Nanobody design review: a maturase from the Terrabacteria group

The target is a maturase from the Terrabacteria group: MHDSDFRIVTRFQSEFRGLAEYYQLAYNRHRLGLLRWITERSLTKTLGHKNKISVNKVWNRYRATWQTPAGPRRGLQVKVERGKGKKPLVARWGGVSLARRTTRVTLKDELPVVWRKRPAELIDRLMSGRCELCKAQTEVEVHHIRRLSDLRPGSQVQQPDWAKQMASRRRKALIVCRDCHSGIHSGPSVRQDSVESTLESRVR

The starting nanobody, numbered sequentially along its chain: QVQLQESGGGLVQAGGSLRLSCAASGSLSSDYIMGWYRQAPGKQREFVAISYGGLTLYAGSVKGRFTISRDNAKNTVYLQMNSLEPEDTAVYYCNVYEPGGDYWGQGTQVTVSA

Backbone model:
């Protein structure tokens, strides 16, 4: 009970925003849309599993619309009240722009080569259905970091196996099953609680 | 608030072909993904193909044999299945995704006899 729905939604939004920024020059709008689709399904299944409710009930609980300078956006919203006199904390999933701006095209007509190489790799890894930590064939999620330097919690703290793997390959995205992803977020190393029963209950 | 109707399933001999259709009705945004999944008896539902903005993506087991196509004016997606094998026997489900919505059809049976 250490991860709240607020923290989960904040984390998924931050990770997806990082993915979108990282692949912005390499992906067109529709490939980023596929990444959004995969990530949203992962988020709603994570919230459903945590709260022991269906994905439909997750949407019923958290569906929201909010205004941005670029117009209304739809998604998920979690509010946490902070007590008297303080505005609630709000976590949102959705509204990340998928359009490359754009207007000031820093790339000319040479975009396709880089674009094809990067998008194909990540999408292919996701669609393979294999966890890159435990190798289980099950539904997988993306764990993303903003910078490679974020993989080090400090010189005196032992680096977790997932962080070692990302650092050794200089990757900002790791494909993991839900259990391994939860282990990343709950501590420095992967926790395998209920691995056998969890693996049997997951959808490929 | 979206309803999906699959059609085109049936019984076919190995090596044969079928074409599935799925028409979406109801309120859809202008930016949605359509696709096909399947579930064989005793197995988990698995991805078959999706179509989004001119992009197509296929499961490795069907690539080269199945072709997804889409008619945006009719909000309809098709799956042309060629060179069918008994292992393709399953209930095929249409899926539509938009931000905030993930919709499934009731499925159409495809049976491939040896």
């Amino acid at each position: 009970m250490h991860d709240s729905d607020f923290r989960i939604v904040t984390r998924f939004q931050s990770e997806f925003r990082g993915l979108a920024e990282y692949y912005q020059l390499a992906y067109n709008r529709h490939r980023l849309g596929l990444l959004r689709w995969i990530t949203e399904r992962s988020l709603t299944k994570t919230l459903g599993h945590k709260n022991k409710i269906s994905v439909n009930k997750v949407w019923n609980r958290y569906r929201a619309t909010w205004q941005t300078p670029a117009g209304p956006r739809r998604g998920l919203q979690v509010k946490v009240e902070r007590g008297k006199g303080k505005k609630p904390l709000v976590a949102r999933w959705g509204g990340v722009s998928l359009a490359r701006r754009t207007t000031r095209v820093t790339l000319k007509d040479e975009l396709p080569v880089v674009w094809r190489k990067r998008p194909a790799e990540l999408i292919d890894r996701l669609m393979s259905g294999r966890c890159e930590l435990c190798k289980a064939q099950t539904e997988v999620e993306v764990h993303h970091i903003r910078r490679l330097s974020d993989l080090r919690p400090g010189s005196q703290v032992q680096q977790p196996d997932w962080a070692k793997q990302m650092a050794s390959r200089r990757r900002k995205a790791l494909i993991v099953c839900r259990d391994c992803h939860s282990g990343i977020h709950s501590g420095p190393s992967v926790r395998q609680d209920s691995v056998e029963s969890t693996l049997e209950s997951r959808v490929r | 608030q979206v309803q999906l109707q699959e059609s085109g399933g049936g019984l076919v001999q190995a090596g044969g072909s079928l074409r599935l259709s799925c028409a979406a009705s109801g309120s859809l945004s202008s930016d949605y993904i359509m696709g096909w999944y399947r579930q064989a008896p005793g197995k988990q539902r698995e991805f078959v193909a999706i179509s989004y903005g001119g992009l197509t993506l296929y499961a490795g087991s069907v690539k080269g044999r199945f072709t997804i196509s889409r008619d945006n004016a009719k909000n309809t997606v098709y799956l042309q299945m060629n060179s069918l094998e008994p292992e393709d026997t399953a209930v095929y489900y249409c899926n539509v995704y938009e931000p905030g919505g993930d919709y499934w059809g009731q499925g159409t049976q495809v049976t491939v006899s040896a």

All structures and effects on binding here are computed, not measured, and reflect how a prediction judges the interface.

Variant 1. The starting design receives D31K+I50T+G53A+Y97T. Binder D31 forms a salt bridge with target R29, I50 rests on target W37, G53 grazes target H30, and Y97 lies against target W37 and E40, hydrogen bonding to the latter. The variant is predicted to bind far worse. It has no reliable pose, and no single replacement can be blamed, though shrinking the side chains around W37 and facing an arginine with a lysine are plausible costs.

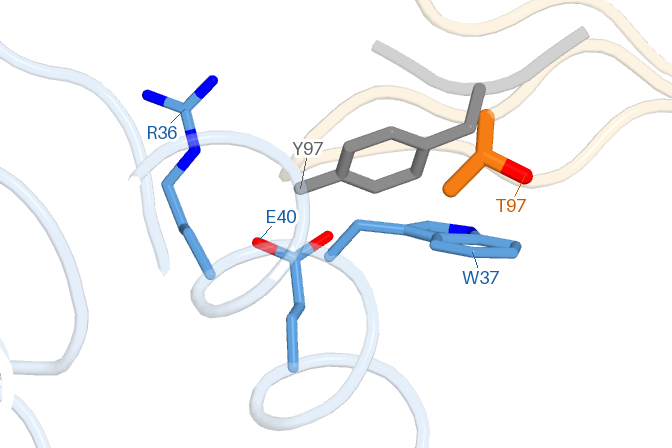
Y97T laid onto the earlier pose, with the old side chain in gray, the new one in orange, and target R36, W37 and E40 in blue. Each close-up shows one of several predicted models, with close polar atoms joined by dashes; only those that persist from model to model count as bonds in the text.

Variant 2. Y97F removes only the hydroxyl from the CDR3 tyrosine that touches target W37 and hydrogen bonds to target E40. This is expected to hurt, and the starting design remains the working design. The variant cannot be placed with confidence. Since the ring is preserved, the bond from the hydroxyl to the carboxylate probably matters.

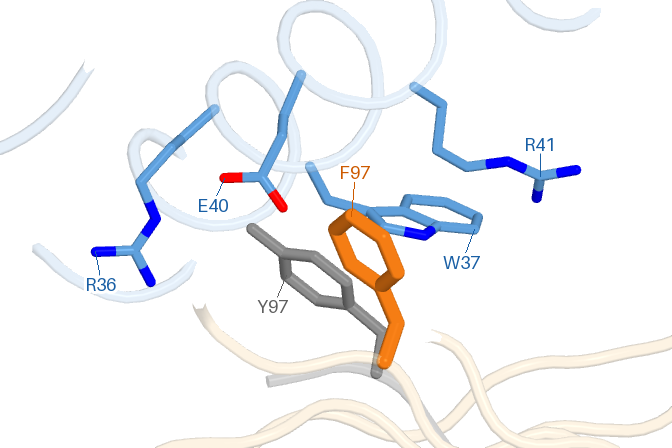
Y97F laid onto the earlier pose, beside target R36, W37, E40 and R41.

Variant 3. Y52E puts an acid in place of the CDR2 ring that covers target H30, G33 and L34. It ranks far lower and is dropped. No dependable pose emerges, but a carboxylate may be a poor cover for this largely uncharged piece of helix, where it would have to shed water.

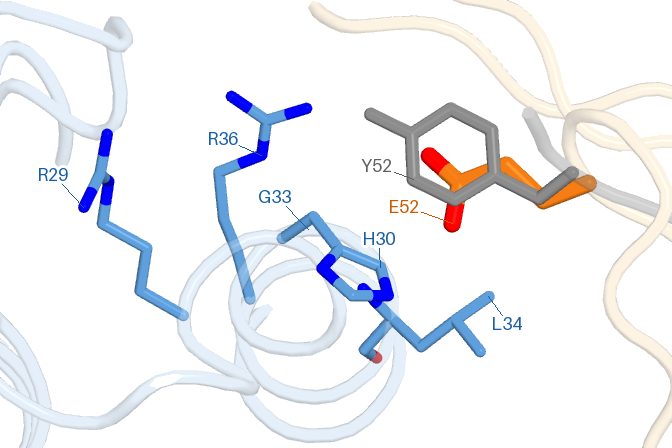
Y52E with target R29, H30, G33, L34 and R36.

Variant 4. G101Y adds a ring at a CDR3 position that has no consistent contact with the target. The variant comes out ahead in the prediction and becomes the working design. Y101 lies against target R63 and R74 and hydrogen bonds to R63. Elsewhere, binder N95 gains a hydrogen bond and D102 a salt bridge to target R41, and the binder's G100 backbone bonds to target E40, while Y52 loses target L34. Aromatic rings pair well with the flat ends of arginines, and this one may also steady the surrounding loop.

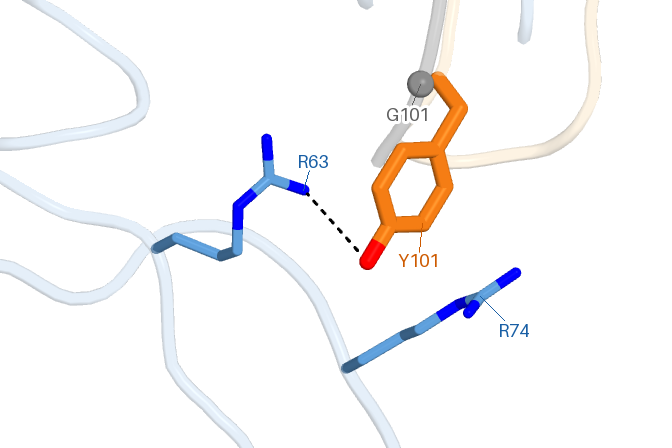
G101Y with target R63 and R74.

Variant 5. Y52L exchanges the ring, now resting on target H30 and G33, for a branched hydrocarbon. The replacement is predicted to be very damaging, so Y52 stays. With no trustworthy pose, contacts cannot explain the loss, but hydrophobicity alone appears insufficient here.

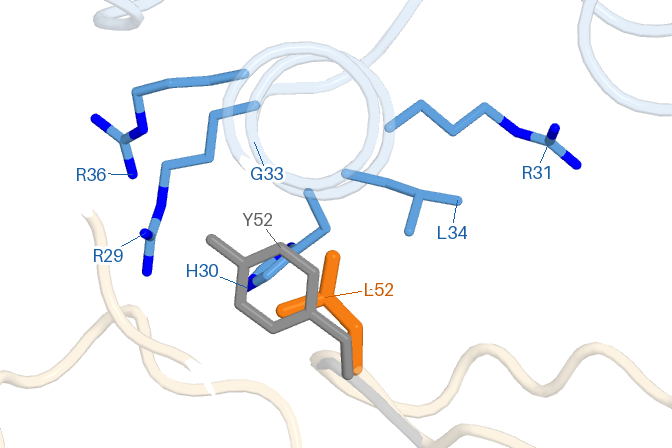
Y52L laid onto the earlier pose, near target H30, R31, G33 and L34.

Variant 6. Y52Q offers a neutral amide in place of the same ring on target H30 and G33. It is predicted to be tolerated, ranking about level, and is not adopted. Q52 keeps the contact with H30, although binder N95 and D102 lose their bonds to target R41. A ring is therefore not essential. Glutamine resembles glutamate in shape, which suggests that charge is the trouble in variant 3, though the two are made in different backgrounds.

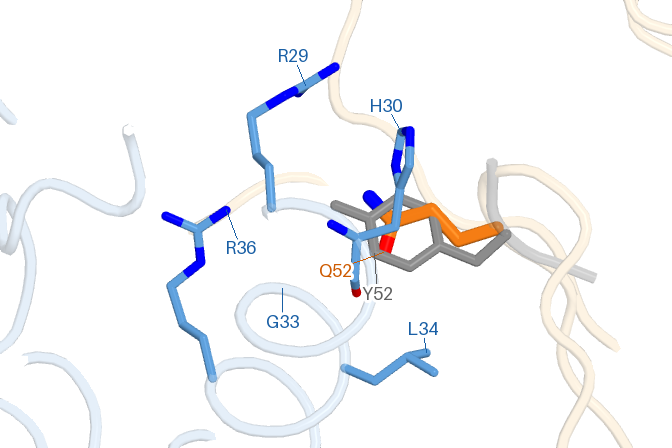
Y52Q with target R29, H30, G33, L34 and R36.

Variant 7. G100A adds a methyl group to a CDR3 residue whose backbone hydrogen bonds to target E40 and R63. This is expected to help, and it joins G101Y in the working design. A100 keeps those bonds and now nestles against target W59, R74 and G75. Binder Y52 and L57 also reach target L34, and binder E98 settles against target R74. The methyl probably fills a small hollow, and alanine may make the loop less floppy than glycine does.

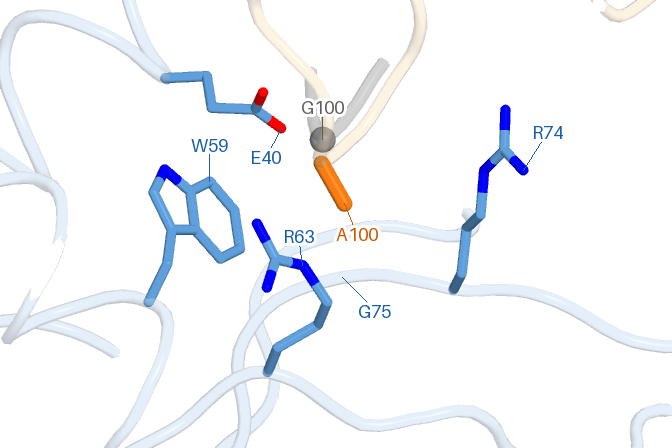
G100A among target E40, W59, R63, R74 and G75.

Variant 8. G54H places a histidine on a CDR2 position with no lasting target contact. The predicted ranking hardly moves, and the working design keeps glycine. H54 only brushes target N28 and H30, presumably too lightly to contribute.

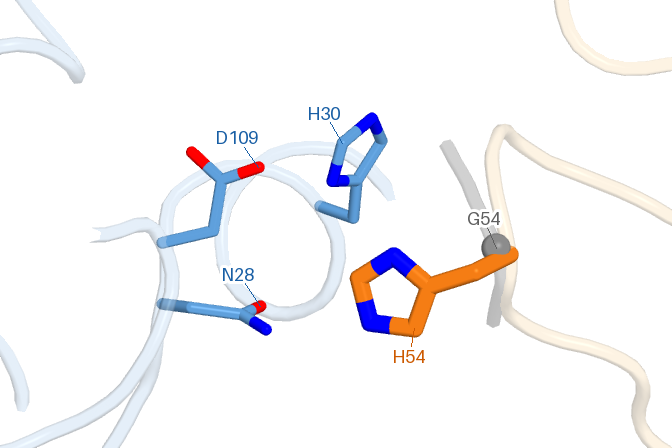
G54H with target N28, H30 and D109.

Variant 9. G53A+L57D+P99V+D102F alters CDR2 and CDR3 together. Binder G53 skims target H30, L57 sits on target L34 and I123, the P99 backbone bonds to target R74, and D102 pairs with target R41. The variant falls far behind in the prediction and is discarded. Its pose is uncertain. An acid on a hydrophobic patch, the loss of proline's rigidity and the removal of a salt bridge could each contribute.

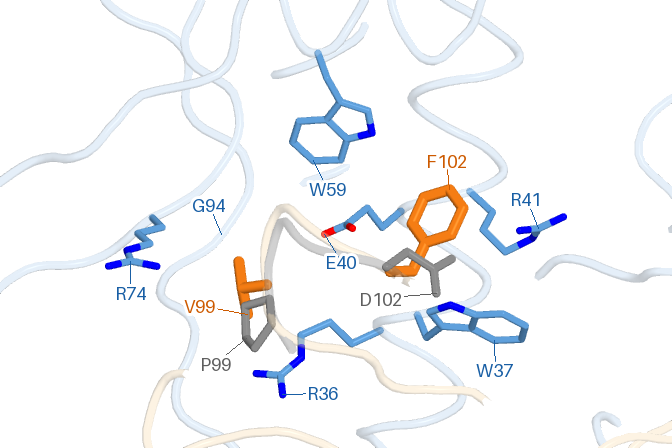
P99V and D102F, with target residues including W37, E40, R41, W59 and R74.

Variant 10. In I33L+Y52D+E98Q+Y101A, the outgoing binder I33 touches target W37, and Y52 covers target H30, G33 and L34. Binder E98 forms a salt bridge with target R74, and Y101 leans on target R63 and R74. The combination ranks lower and is not kept. L33 touches target L34 and W37, and D52 finds a salt bridge with target R31, but Q98 disengages and A101 scarcely reaches R74. Binder D31 and N95 also lose their bonds to target R29 and R41, respectively. The looser hold around R74 may outweigh the new contacts, although the replacements cannot be judged separately.

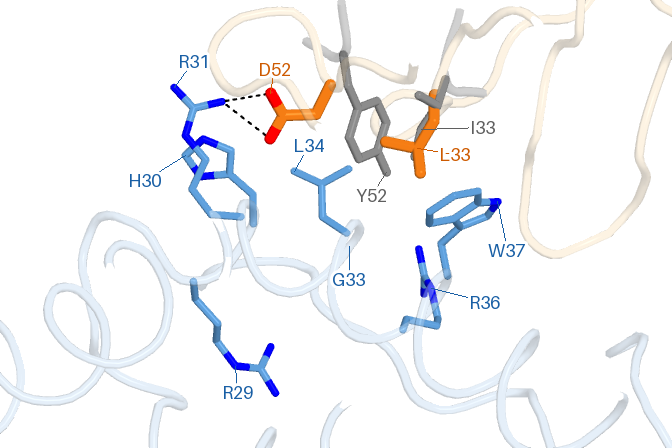
Y52D and I33L, with target residues including H30, R31, L34 and W37.

Variant 11. Y52G deletes the side chain that lies over target H30, G33 and L34. Predicted binding is far worse, and the tyrosine is retained. G52 makes no stable contact, and the salt bridge from binder D31 to target R29 disappears. Taken with the other replacements here, this suggests a need for a neutral side chain with a polar end that can reach H30.

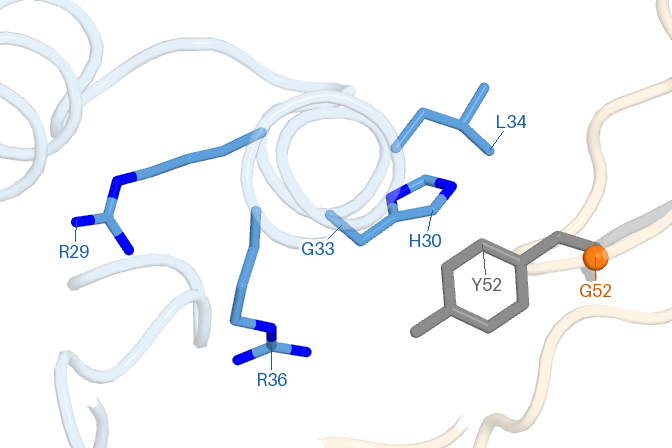
Y52G with target R29, H30, G33, L34 and R36.

Variant 12. The replacements are G53L+N95H+Y97E+D102H. Beforehand, binder G53 lightly meets target H30, N95 and D102 both bond to target R41, and Y97 contacts target W37 and E40. The set is predicted to be strongly damaging and is rejected. L53 now rests on H30, H102 touches and hydrogen bonds to target W59, and H95 has no steady partner. E97 hydrogen bonds to W37 but brings its negative charge close to E40. That repulsion and the lost bonds to R41 are likely costs, though neither is isolated.

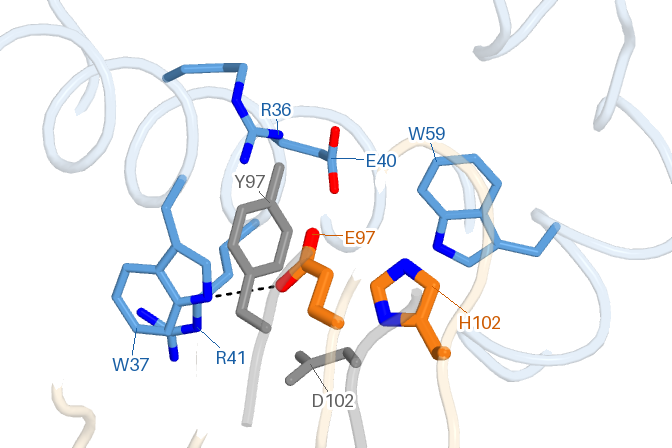
Y97E and D102H with target R36, W37, E40, R41 and W59.

Variant 13. L57Y enlarges the CDR2 residue that sits against target L34 and I123. The variant comes out about even in the prediction, so leucine stays. Y57 keeps those contacts and adds target M127, while binder L55 gains target H30 and binder Y37 leaves target W37. This hydrophobic patch seems to have room for a ring without rewarding it.

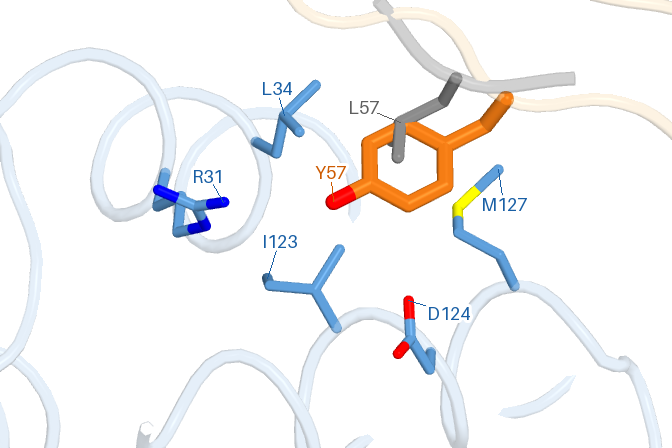
L57Y with target R31, L34, I123, D124 and M127.

Variant 14. I33Y+G54H+L55A+Y58E spans CDR1 and CDR2. Binder I33 rests on target W37 and L55 on target R31 and L34, while binder G54 and Y58 have no regular partners. The set is predicted to be advantageous, and all four replacements enter the working design. Binder Y33 lies along target G33, R36 and W37, hydrogen bonding to R36 and to the G33 backbone. H54 touches target H30 and makes a backbone hydrogen bond with it, A55 fits against target H30, R31 and L34, and E58 stays out of the interface. Binder F47 and L57 gain contact with W37, but binder D31 loses target R29, and binder Y37 loses target W37 and R41. A glycine leaves the helix backbone exposed, which may let the tyrosine lie close, but this variant alone cannot assign the credit.

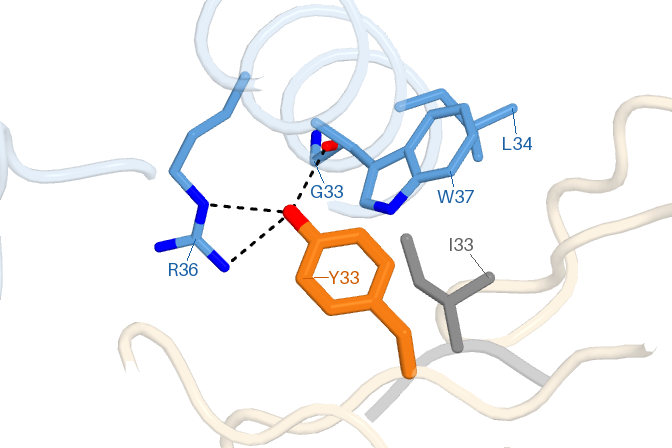
I33Y with target G33, L34, R36 and W37.

Variant 15. Y33I restores the original isoleucine in place of the tyrosine that engages target G33, R36 and W37, leaving the other three new residues alone. It ranks far lower, and the working design keeps Y33. Binder I33 reaches only W37 and has no hydroxyl for hydrogen bonding. Binder Y37 regains its bond to target R41, but the P99 backbone loses its bond to target R74. The reversal points to Y33 as a major source of the preceding gain, probably because it combines a broad ring with a polar tip.

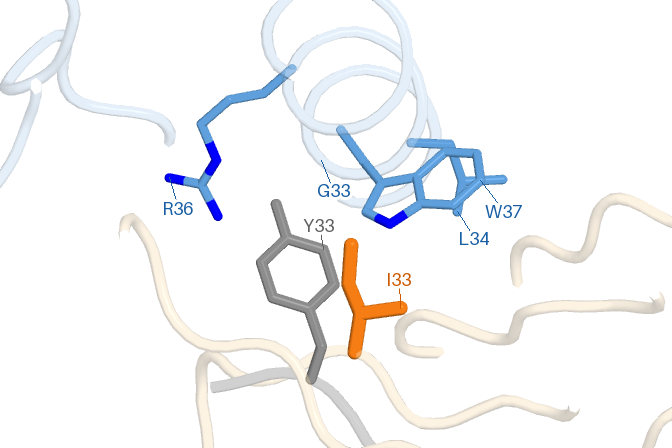
Y33I with target G33, L34, R36 and W37.

Variant 16. L57A trims the leucine that now contacts target W37, I38 and M127. The replacement is expected neither to help nor to hurt, and is not carried forward. A57 holds only M127, while binder F47 also reaches M127 and binder I50 and Y52 meet target L34. Target R74 loses its salt bridge to binder E98 and its contact with A100. Neighbors may compensate for the missing bulk, and with tyrosine also tolerated, size seems to matter little at binder position 57.

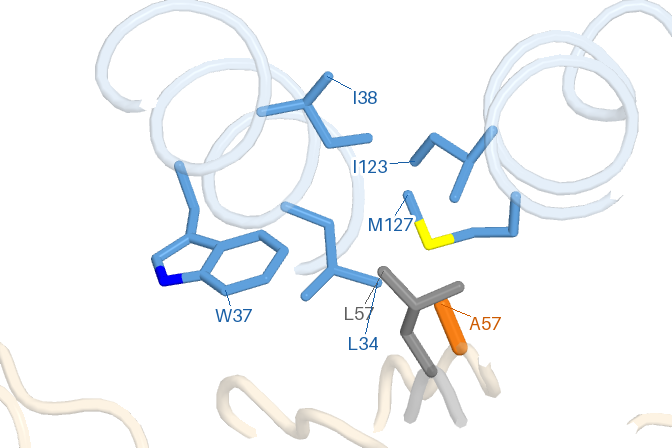
L57A with target L34, W37, I38, I123 and M127.

Variant 17. I50V shortens a CDR2 side chain that leans on target W37. Predicted binding is about the same, and isoleucine remains. V50 still touches W37, although binder A100 slips off target R74. The smaller branched side chain appears sufficient to meet the tryptophan ring.

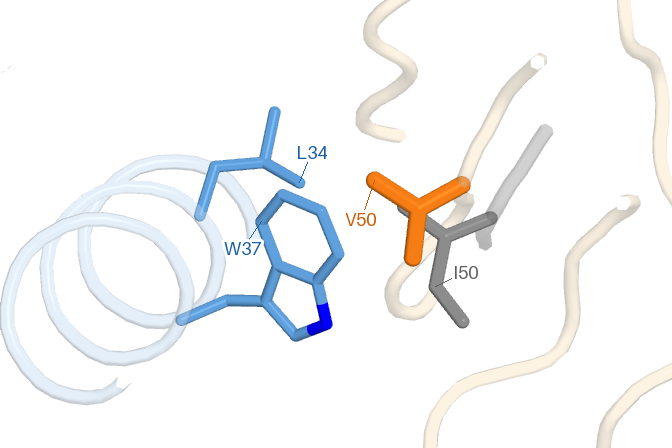
I50V with target L34 and W37.

The best design overall is variant 14, which carries I33Y+G54H+L55A+Y58E+G100A+G101Y. It has a confidently modelled interface and is predicted to bind far better than the start. Its sequence is: QVQLQESGGGLVQAGGSLRLSCAASGSLSSDYYMGWYRQAPGKQREFVAISYGHATLEAGSVKGRFTISRDNAKNTVYLQMNSLEPEDTAVYYCNVYEPAYDYWGQGTQVTVSA

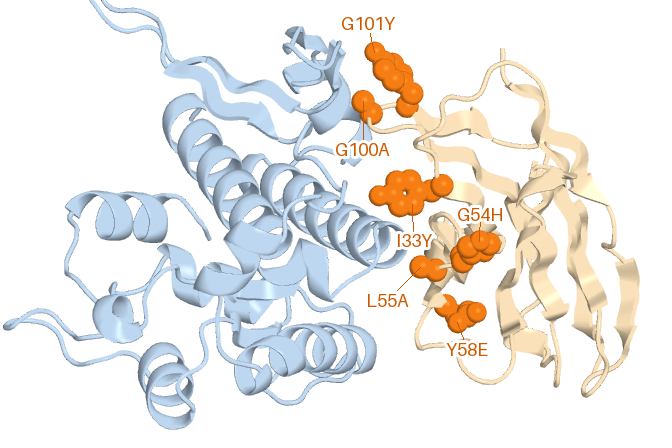
The whole final complex, with the target in pale blue, the binder in pale orange, and side chains that differ from the start as orange spheres.

The predictions favor a binder that lines the target helix from H30 to E40 with side chains able both to cover surface and to hydrogen bond. Tyrosine at binder position 33 lies over target G33 and W37 and bonds to R36. Tyrosine at binder position 97 appears to need its hydroxyl for target E40. Binder position 52, against target H30, accepts tyrosine or glutamine, while glutamate, leucine and glycine are all predicted to be very damaging.

Around target W59, R63 and R74, the predictions favor alanine over glycine at binder position 100 and tyrosine at 101 against the arginines, alongside backbone hydrogen bonds from CDR3. The hydrophobic contacts at binder positions 50 and 57 allow more freedom: isoleucine or valine at the first, and alanine, leucine or tyrosine at the second. Binder H54, A55 and E58 have no separately demonstrated benefit.

Although the site is rich in arginine, the predictions do not favor simply adding acids. Every variant with one at binder position 52, 57 or 97 ranks lower, though only Y52E is tested alone. They favor keeping those positions neutral and preserving the tyrosines at 33, 97 and 101.